Designing a minibinder against a Nocardia acyl-CoA thioesterase

The target is an acyl-CoA thioesterase from Nocardia.

Target sequence: MHTYEIQLRRTDIDAQQHLNNVVFAQFLDKARADLLDRHESSGAPWRVVVAGQRLSYRQPLLFRTAPVTVTSIVERIGTTSFTLAHQVRDHENLYLSATSTLVAVGACGEPGHDTTAPRPLTGSEREYLMTLAAPRA

Starting binder sequence: HNLSPEEAAEIRRRIKNEFSRLINAYLESGEDPTLILHEPDVFELYDRNGNLVAILDLAGLTLRRFRRQ

Computed backbone of the complex, before any changes:
Amino acid sequence: MHTYEIQLRRTDIDAQQHLNNVVFAQFLDKARADLLDRHESSGAPWRVVVAGQRLSYRQPLLFRTAPVTVTSIVERIGTTSFTLAHQVRDHENLYLSATSTLVAVGACGEPGHDTTAPRPLTGSEREYLMTLAAPRA
Amino acid sequence: HNLSPEEAAEIRRRIKNEFSRLINAYLESGEDPTLILHEPDVFELYDRNGNLVAILDLAGLTLRRFRRQ
């Protein structure tokens, strides 16, 4: 399981001391970037695009100075894609559950080529994702 | 008349705040709403029955709300 701690910013807080619910998507983006960075190996780029996200709100997150945690596990590994399951939480409370579908994309920069073209996951990428997978039933 | 960057930022702030309050209203009623993002900056909000209840479009500077069925 991957974990990432986020400090709340007062600029993201409303008058009722709740985190603006739109900001949760930014928390997921930051956690995902860190998850990918931890496997940055051999200098090979690991570029992905987000094909979709689904966020299920559970309760408001009140402003506090203690960080909140984003947890991530890999739910599914396909040929070119994988799915992450996220939670935004602390020890006692779950604020948000989410899923993200990510597609690995190929090398960029050639004229007339789509820099977001899907590619197969590499063996190294697949092995890393497997270390973050949910236990099989 | 074109919007200034300051006017666009203020509209964006207001519609984000309204959208966030709508989510909190659903939570207070015991409904766990779901947000779906197919594109950056476009947020589709669904109630617990799968009905689309709002679309927040930050690039287009709009918040559309739909009646419940």

Every structure and every effect on binding described here is a computed prediction, not a measurement.

1. The binder mutations Asp32→Gly/Leu35→Met give higher predicted affinity than the starting design, and the result becomes the reference, the design on which further mutations are made and judged. Loop residue 32 gives up a salt bridge to the target's Arg58 and now only grazes target Tyr57. In the binder's first strand, Met35 behaves as leucine does, making a backbone hydrogen bond with target Leu55 and resting against Leu55 and Tyr57. The contacts do not explain the gain, and neither mutation can be credited alone.

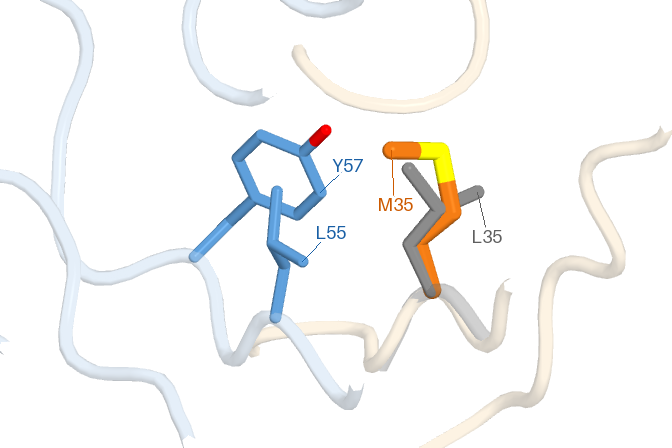
Binder Leu35→Met beside target Leu55 and Tyr57, with the old side chain in gray, the new one in orange and target residues in blue. In every panel, a dashed line is a polar contact in that particular model; only those that persist from model to model count as bonds in the text.

2. With Gly32→His, predicted affinity is higher again, and His32 joins the reference. Where glycine makes only glancing contact, histidine hydrogen-bonds to the backbone of target Tyr57 and Arg58 and lies against Arg58. An imidazole ring offers both polar atoms and a flat face, which probably suits this stretch of accessible target backbone.

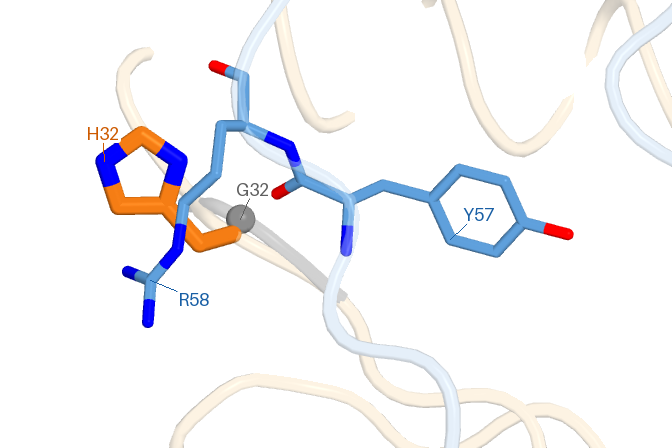
Binder Gly32→His with target Tyr57 and Arg58.

3. Asn24→Tyr/Ile36→Tyr makes predicted affinity far lower, and the reference stands. On the binder's helix, Asn24 hydrogen-bonds to target His18 and Asn21. Tyrosine loses those bonds, instead pressing against His18, Asn21 and Pro60 and bonding to the backbone of Leu19. Strand residue 36 contacts target Arg54 before and after. Replacing a compact amide with a bulky ring at a polar site is a plausible cause, though the two mutations are not separated.

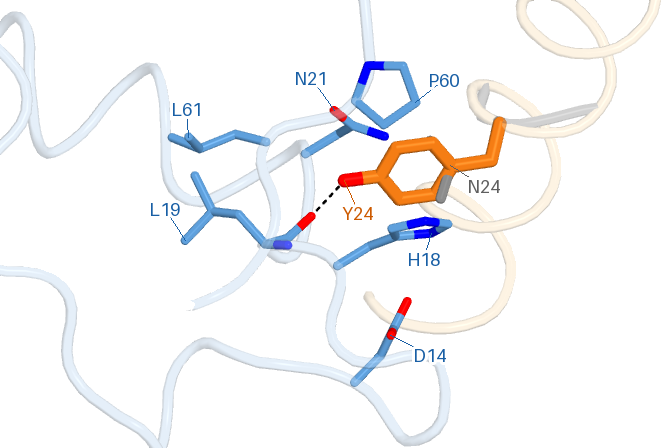
Binder Asn24→Tyr among target Asp14, His18, Leu19, Asn21, Pro60 and Leu61.

4. Predicted affinity is far lower with Ser20→Val, which is discarded. From the binder's helix, Ser20 nestles against target Asn20 and Asn21, hydrogen-bonding to both the side chain and the backbone of Asn21. The valine design cannot be placed reliably on the target, so its contacts are unknown. Valine has no hydroxyl, and the loss of side-chain hydrogen bonding is the likely problem.

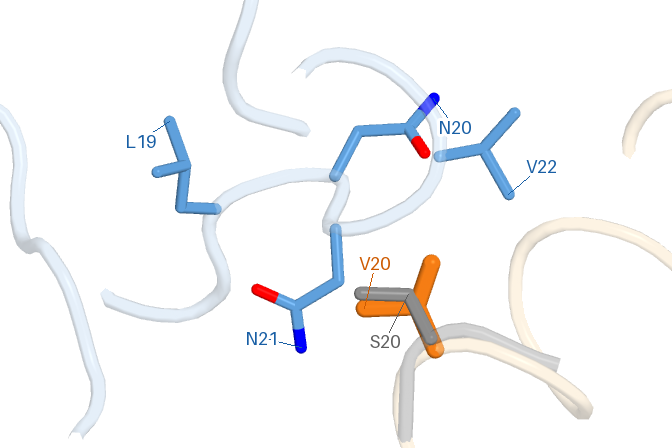
Binder Ser20→Val with target Leu19, Asn20, Asn21 and Val22.

5. Thr34→Val/Met35→Ala yields higher predicted affinity, and both mutations enter the reference. Val34 keeps threonine's contact with target Arg54 and adds Ser56. Ala35 retains the backbone hydrogen bond to target Leu55 and the contact with Tyr57, but its side chain no longer lies against Leu55. Elsewhere, binder Phe43 gains contact with target Ala25. A smaller residue at 35 may let the sheet settle differently, although the benefit could equally come from Val34.

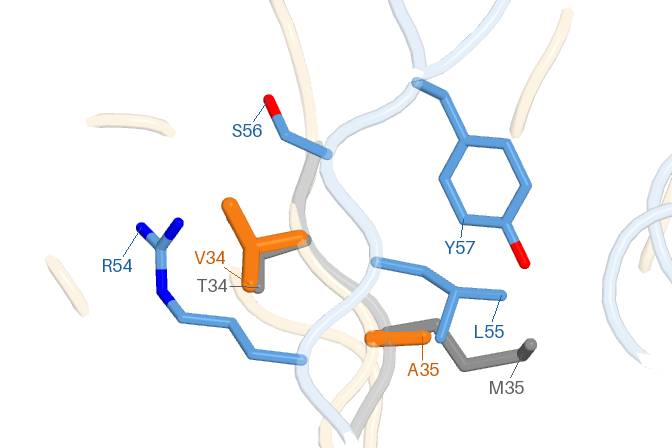
Binder Thr34→Val/Met35→Ala along target Arg54, Leu55, Ser56 and Tyr57.

6. Pro33→Gln lowers predicted affinity and is not kept. The backbone hydrogen bond from this loop position to target Tyr57 survives, but the proline ring's close fit against that tyrosine is gone. Binder His32 also loses its bonds to the target backbone, and Val34 loses touch with target Ser56. Proline appears both to supply a nonpolar surface and to hold its neighbours in place.

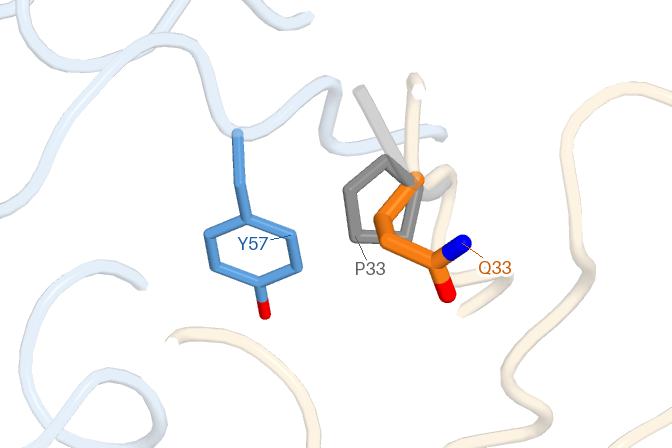
Binder Pro33→Gln next to target Tyr57.

7. After Ile36→Ser, predicted affinity is about the same, so the reference keeps isoleucine. Either residue only brushes target Gln53 and Arg54. Since a small polar group can stand in for a branched hydrocarbon, this side chain seems to contribute little, despite belonging to the strand that pairs with the target.

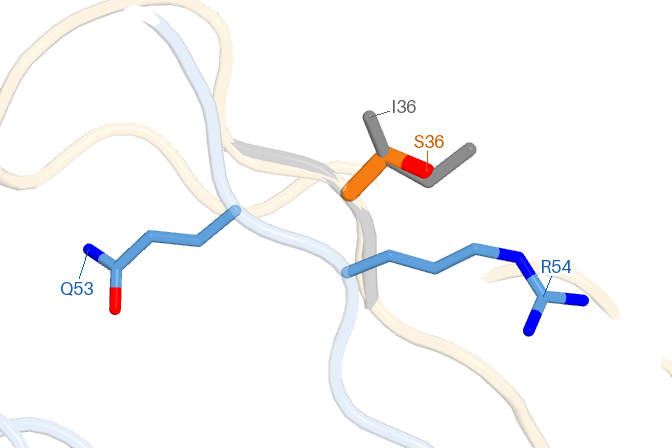
Binder Ile36→Ser near target Gln53 and Arg54.

8. Val34→Glu/Phe43→Tyr leaves predicted affinity essentially unchanged, and neither mutation is adopted. Glu34 touches target Arg54 and Ser56 as valine does, forming no salt bridge despite its charge. In the binder's second strand, Tyr43 stays against target Val22 and adds a hydrogen bond to its backbone, but loses contact with Ala25. Binder His32 also loses its bond to the backbone of target Tyr57. These gains and losses may cancel.

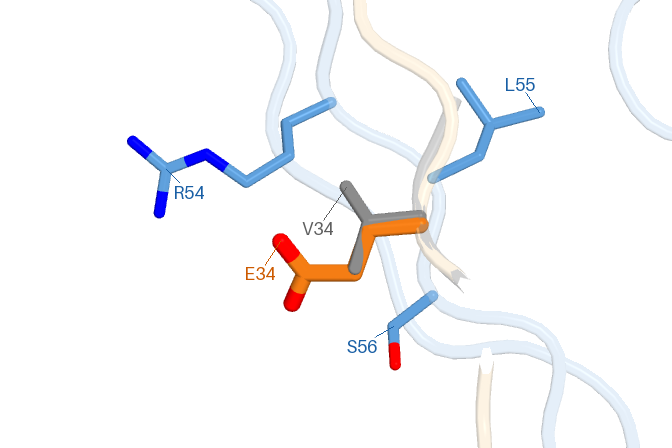
Binder Val34→Glu with target Arg54, Leu55 and Ser56.

9. Leu22→Ile/Arg67→Pro has no appreciable effect on predicted affinity, and the reference is unaltered. Binder position 22 lies in the helix and position 67 in a loop near the chain's end. Neither makes a persistent contact with the target before or after mutation, consistent with the neutral result.

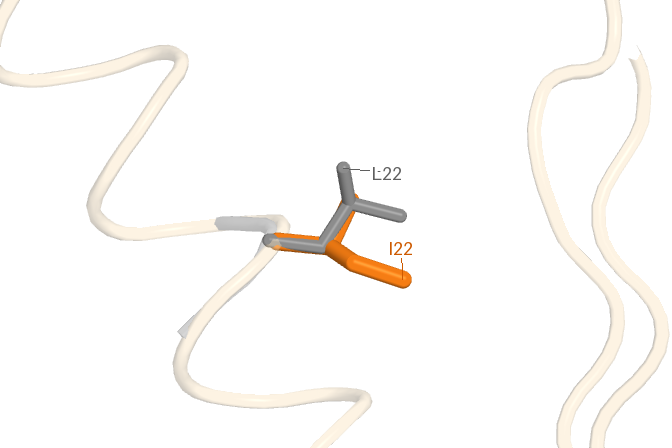
Binder Leu22→Ile, with no target residue near enough to be drawn.

10. With Ser20→Asn/Ile36→Tyr, predicted affinity stays about level, and the pair is not carried forward. Like serine, the new asparagine hydrogen-bonds to the side chain and backbone of target Asn21, and it also reaches Asp14. Tyr36 leans on target Arg54 and hydrogen-bonds to it, while binder Asn24 loses its bond to target His18. Position 20 thus seems to accept a somewhat larger residue that preserves the polar contacts. Tolerance of Tyr36 here also points toward Tyr24 as the liability in round 3, without proving it.

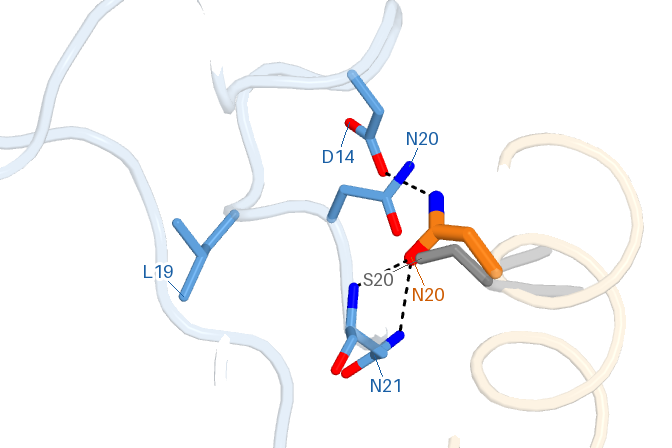
Binder Ser20→Asn among target Asp14, Leu19, Asn20 and Asn21.

11. Predicted affinity is lower for Leu27→Ile/Pro33→Arg, so the reference holds. Helix residue Leu27 spans target Tyr57, Arg58, Gln59 and Pro60, whereas isoleucine, which branches closer to the backbone, misses Arg58. Arg33 maintains the backbone bond to target Tyr57 but lacks proline's packing against it. That loss echoes round 6, though either mutation could contribute.

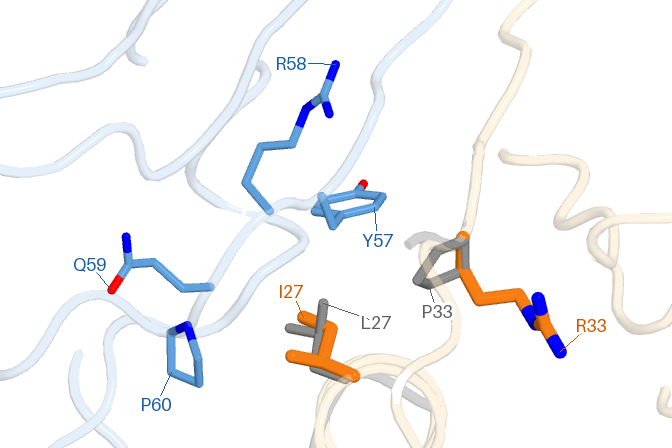
Binder Leu27→Ile/Pro33→Arg with target Tyr57, Arg58, Gln59 and Pro60.

12. Asn17→Leu/His38→Val gives much the same predicted affinity and is set aside. Helix position 17 trades a hydrogen bond to target Asn20 for faint contact with Asp14 and Asn20. Loop position 38 loses a marginal contact with target Ala51, while binder Ile36 settles against target Arg54. The Asn17 hydrogen bond looks dispensable, at least in this combination.

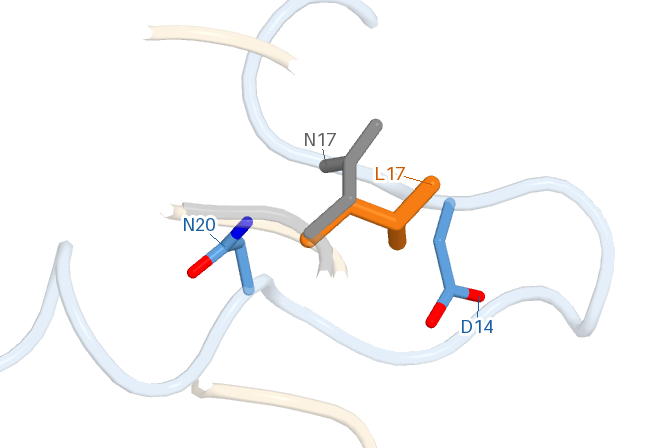
Binder Asn17→Leu near target Asp14 and Asn20.

13. Ser20→Val, now made on the reference carrying Val34 and Ala35, again gives far lower predicted affinity and is rejected. This time the model shows valine still lying against target Asn20 and Asn21, but with none of serine's hydrogen bonds to Asn21. Binder Asn17 loses its bond to target Asn20 as well. The likely penalty comes from covering polar target groups without offering them a partner.

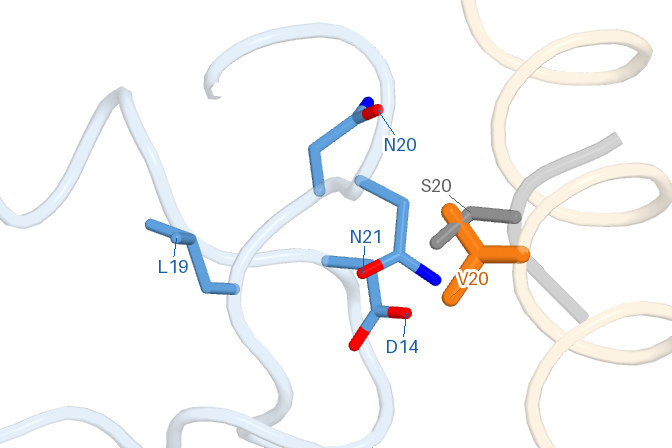
Binder Ser20→Val with target Asp14, Leu19, Asn20 and Asn21.

14. Far lower predicted affinity follows Leu27→Arg/Leu37→Phe, and both mutations are dropped. Arg27 still meets target Arg58, Gln59 and Pro60 but leaves Tyr57, and binder His32 loses its hold on Tyr57 and Arg58. Phe37 preserves the backbone bond to target Gln53 and adds packing against Ala25 and Gln53. Binder Glu39 gains a salt bridge to target Arg32 but also approaches the like-charged Asp29. A positive charge beside target Arg58, in place of a nonpolar contact, may be responsible, though a shift caused by the larger Phe37 cannot be excluded.

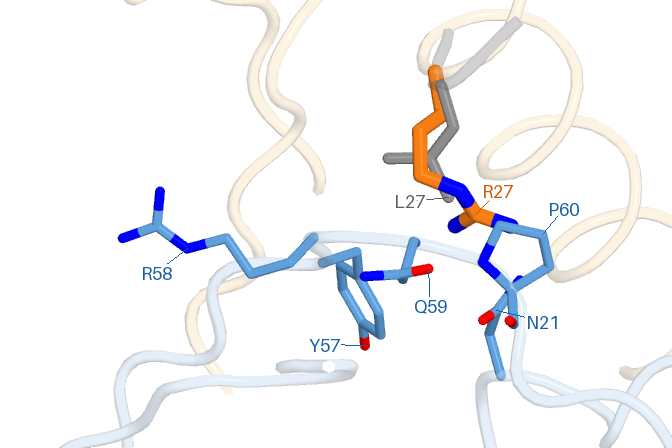
Binder Leu27→Arg among target Asn21, Tyr57, Arg58, Gln59 and Pro60.

15. Lys16→Arg/Pro33→Lys results in lower predicted affinity, leaving the reference in place. At helix position 16, either basic side chain rests against target Val22. Lys33 keeps the backbone bond to target Tyr57 but not the side-chain contact, and binder His32 loses its bond to the backbone of target Arg58. The resemblance to the glutamine and arginine variants makes removal of proline the more likely cause.

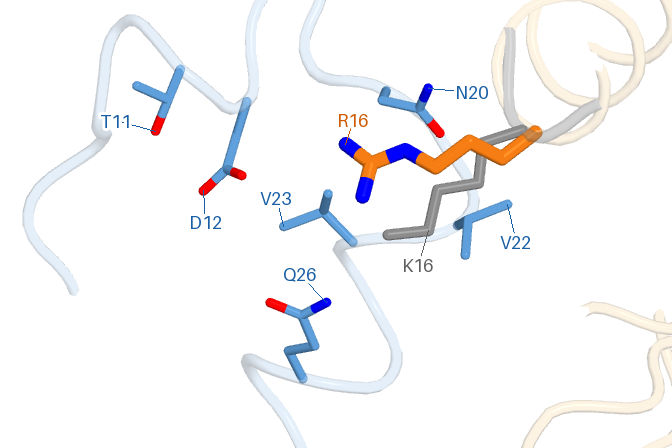
Binder Lys16→Arg with target Thr11, Asp12, Asn20, Val22, Val23 and Gln26.

16. For Ser20→Leu/Ala35→Met, predicted affinity is far lower, and the pair is not retained. No dependable arrangement of the complex emerges, so new contacts cannot be described. In the reference, Ser20 bonds to target Asn21 and Ala35 pairs with target Leu55. Because earlier references accommodate Met35, suspicion falls mainly on Leu20, whose side chain, like valine's, cannot form hydrogen bonds.

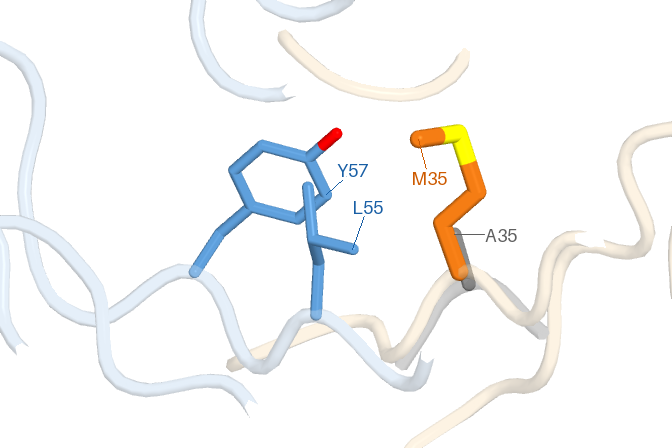
Binder Ala35→Met beside target Leu55 and Tyr57.

The best design is the reference established in round 5, which differs from the start by Asp32→His/Thr34→Val/Leu35→Ala. Its predicted affinity is far higher than that of the starting design, and its interface is modelled with confidence.

Final binder sequence: HNLSPEEAAEIRRRIKNEFSRLINAYLESGEHPVAILHEPDVFELYDRNGNLVAILDLAGLTLRRFRRQ

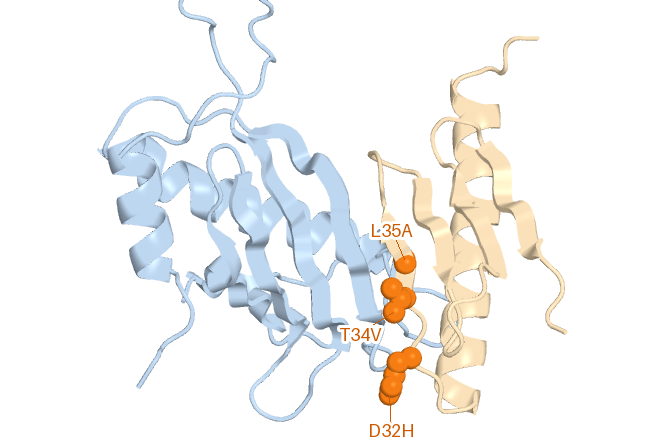
The final complex, with the target in pale blue, the binder in pale orange and side chains that differ from the start as orange spheres.

Against this target, the predictions favor a binder that pairs its backbone with the target's strand while a helix meets the polar patch around target Asn21. Binder residues 33, 35 and 37 make the backbone bonds, to target Tyr57, Leu55 and Gln53 respectively. In the loop leading into that pairing, the preferred residues are histidine at 32, bonding to the target backbone, and proline at 33, fitted against target Tyr57. Valine at 34 and alanine at 35 are favored as a pair, while position 36 appears permissive.

On the helix, the predictions favor a compact hydrogen-bonding residue at 20, either serine or apparently asparagine. They also support keeping Asn24 opposite target His18 and Asn21, and Leu27 across target Tyr57 to Pro60, although that evidence comes from paired mutations. Binder Ile23 lies against target Asn21 and Tyr57, and binder Lys16, Phe19, Phe43 and Leu56 surround target Val22, but their individual contributions are untested. The changes to avoid are a nonpolar residue at 20, replacement of Pro33 and, more tentatively, a bulky aromatic ring at 24 or a positive charge at 27.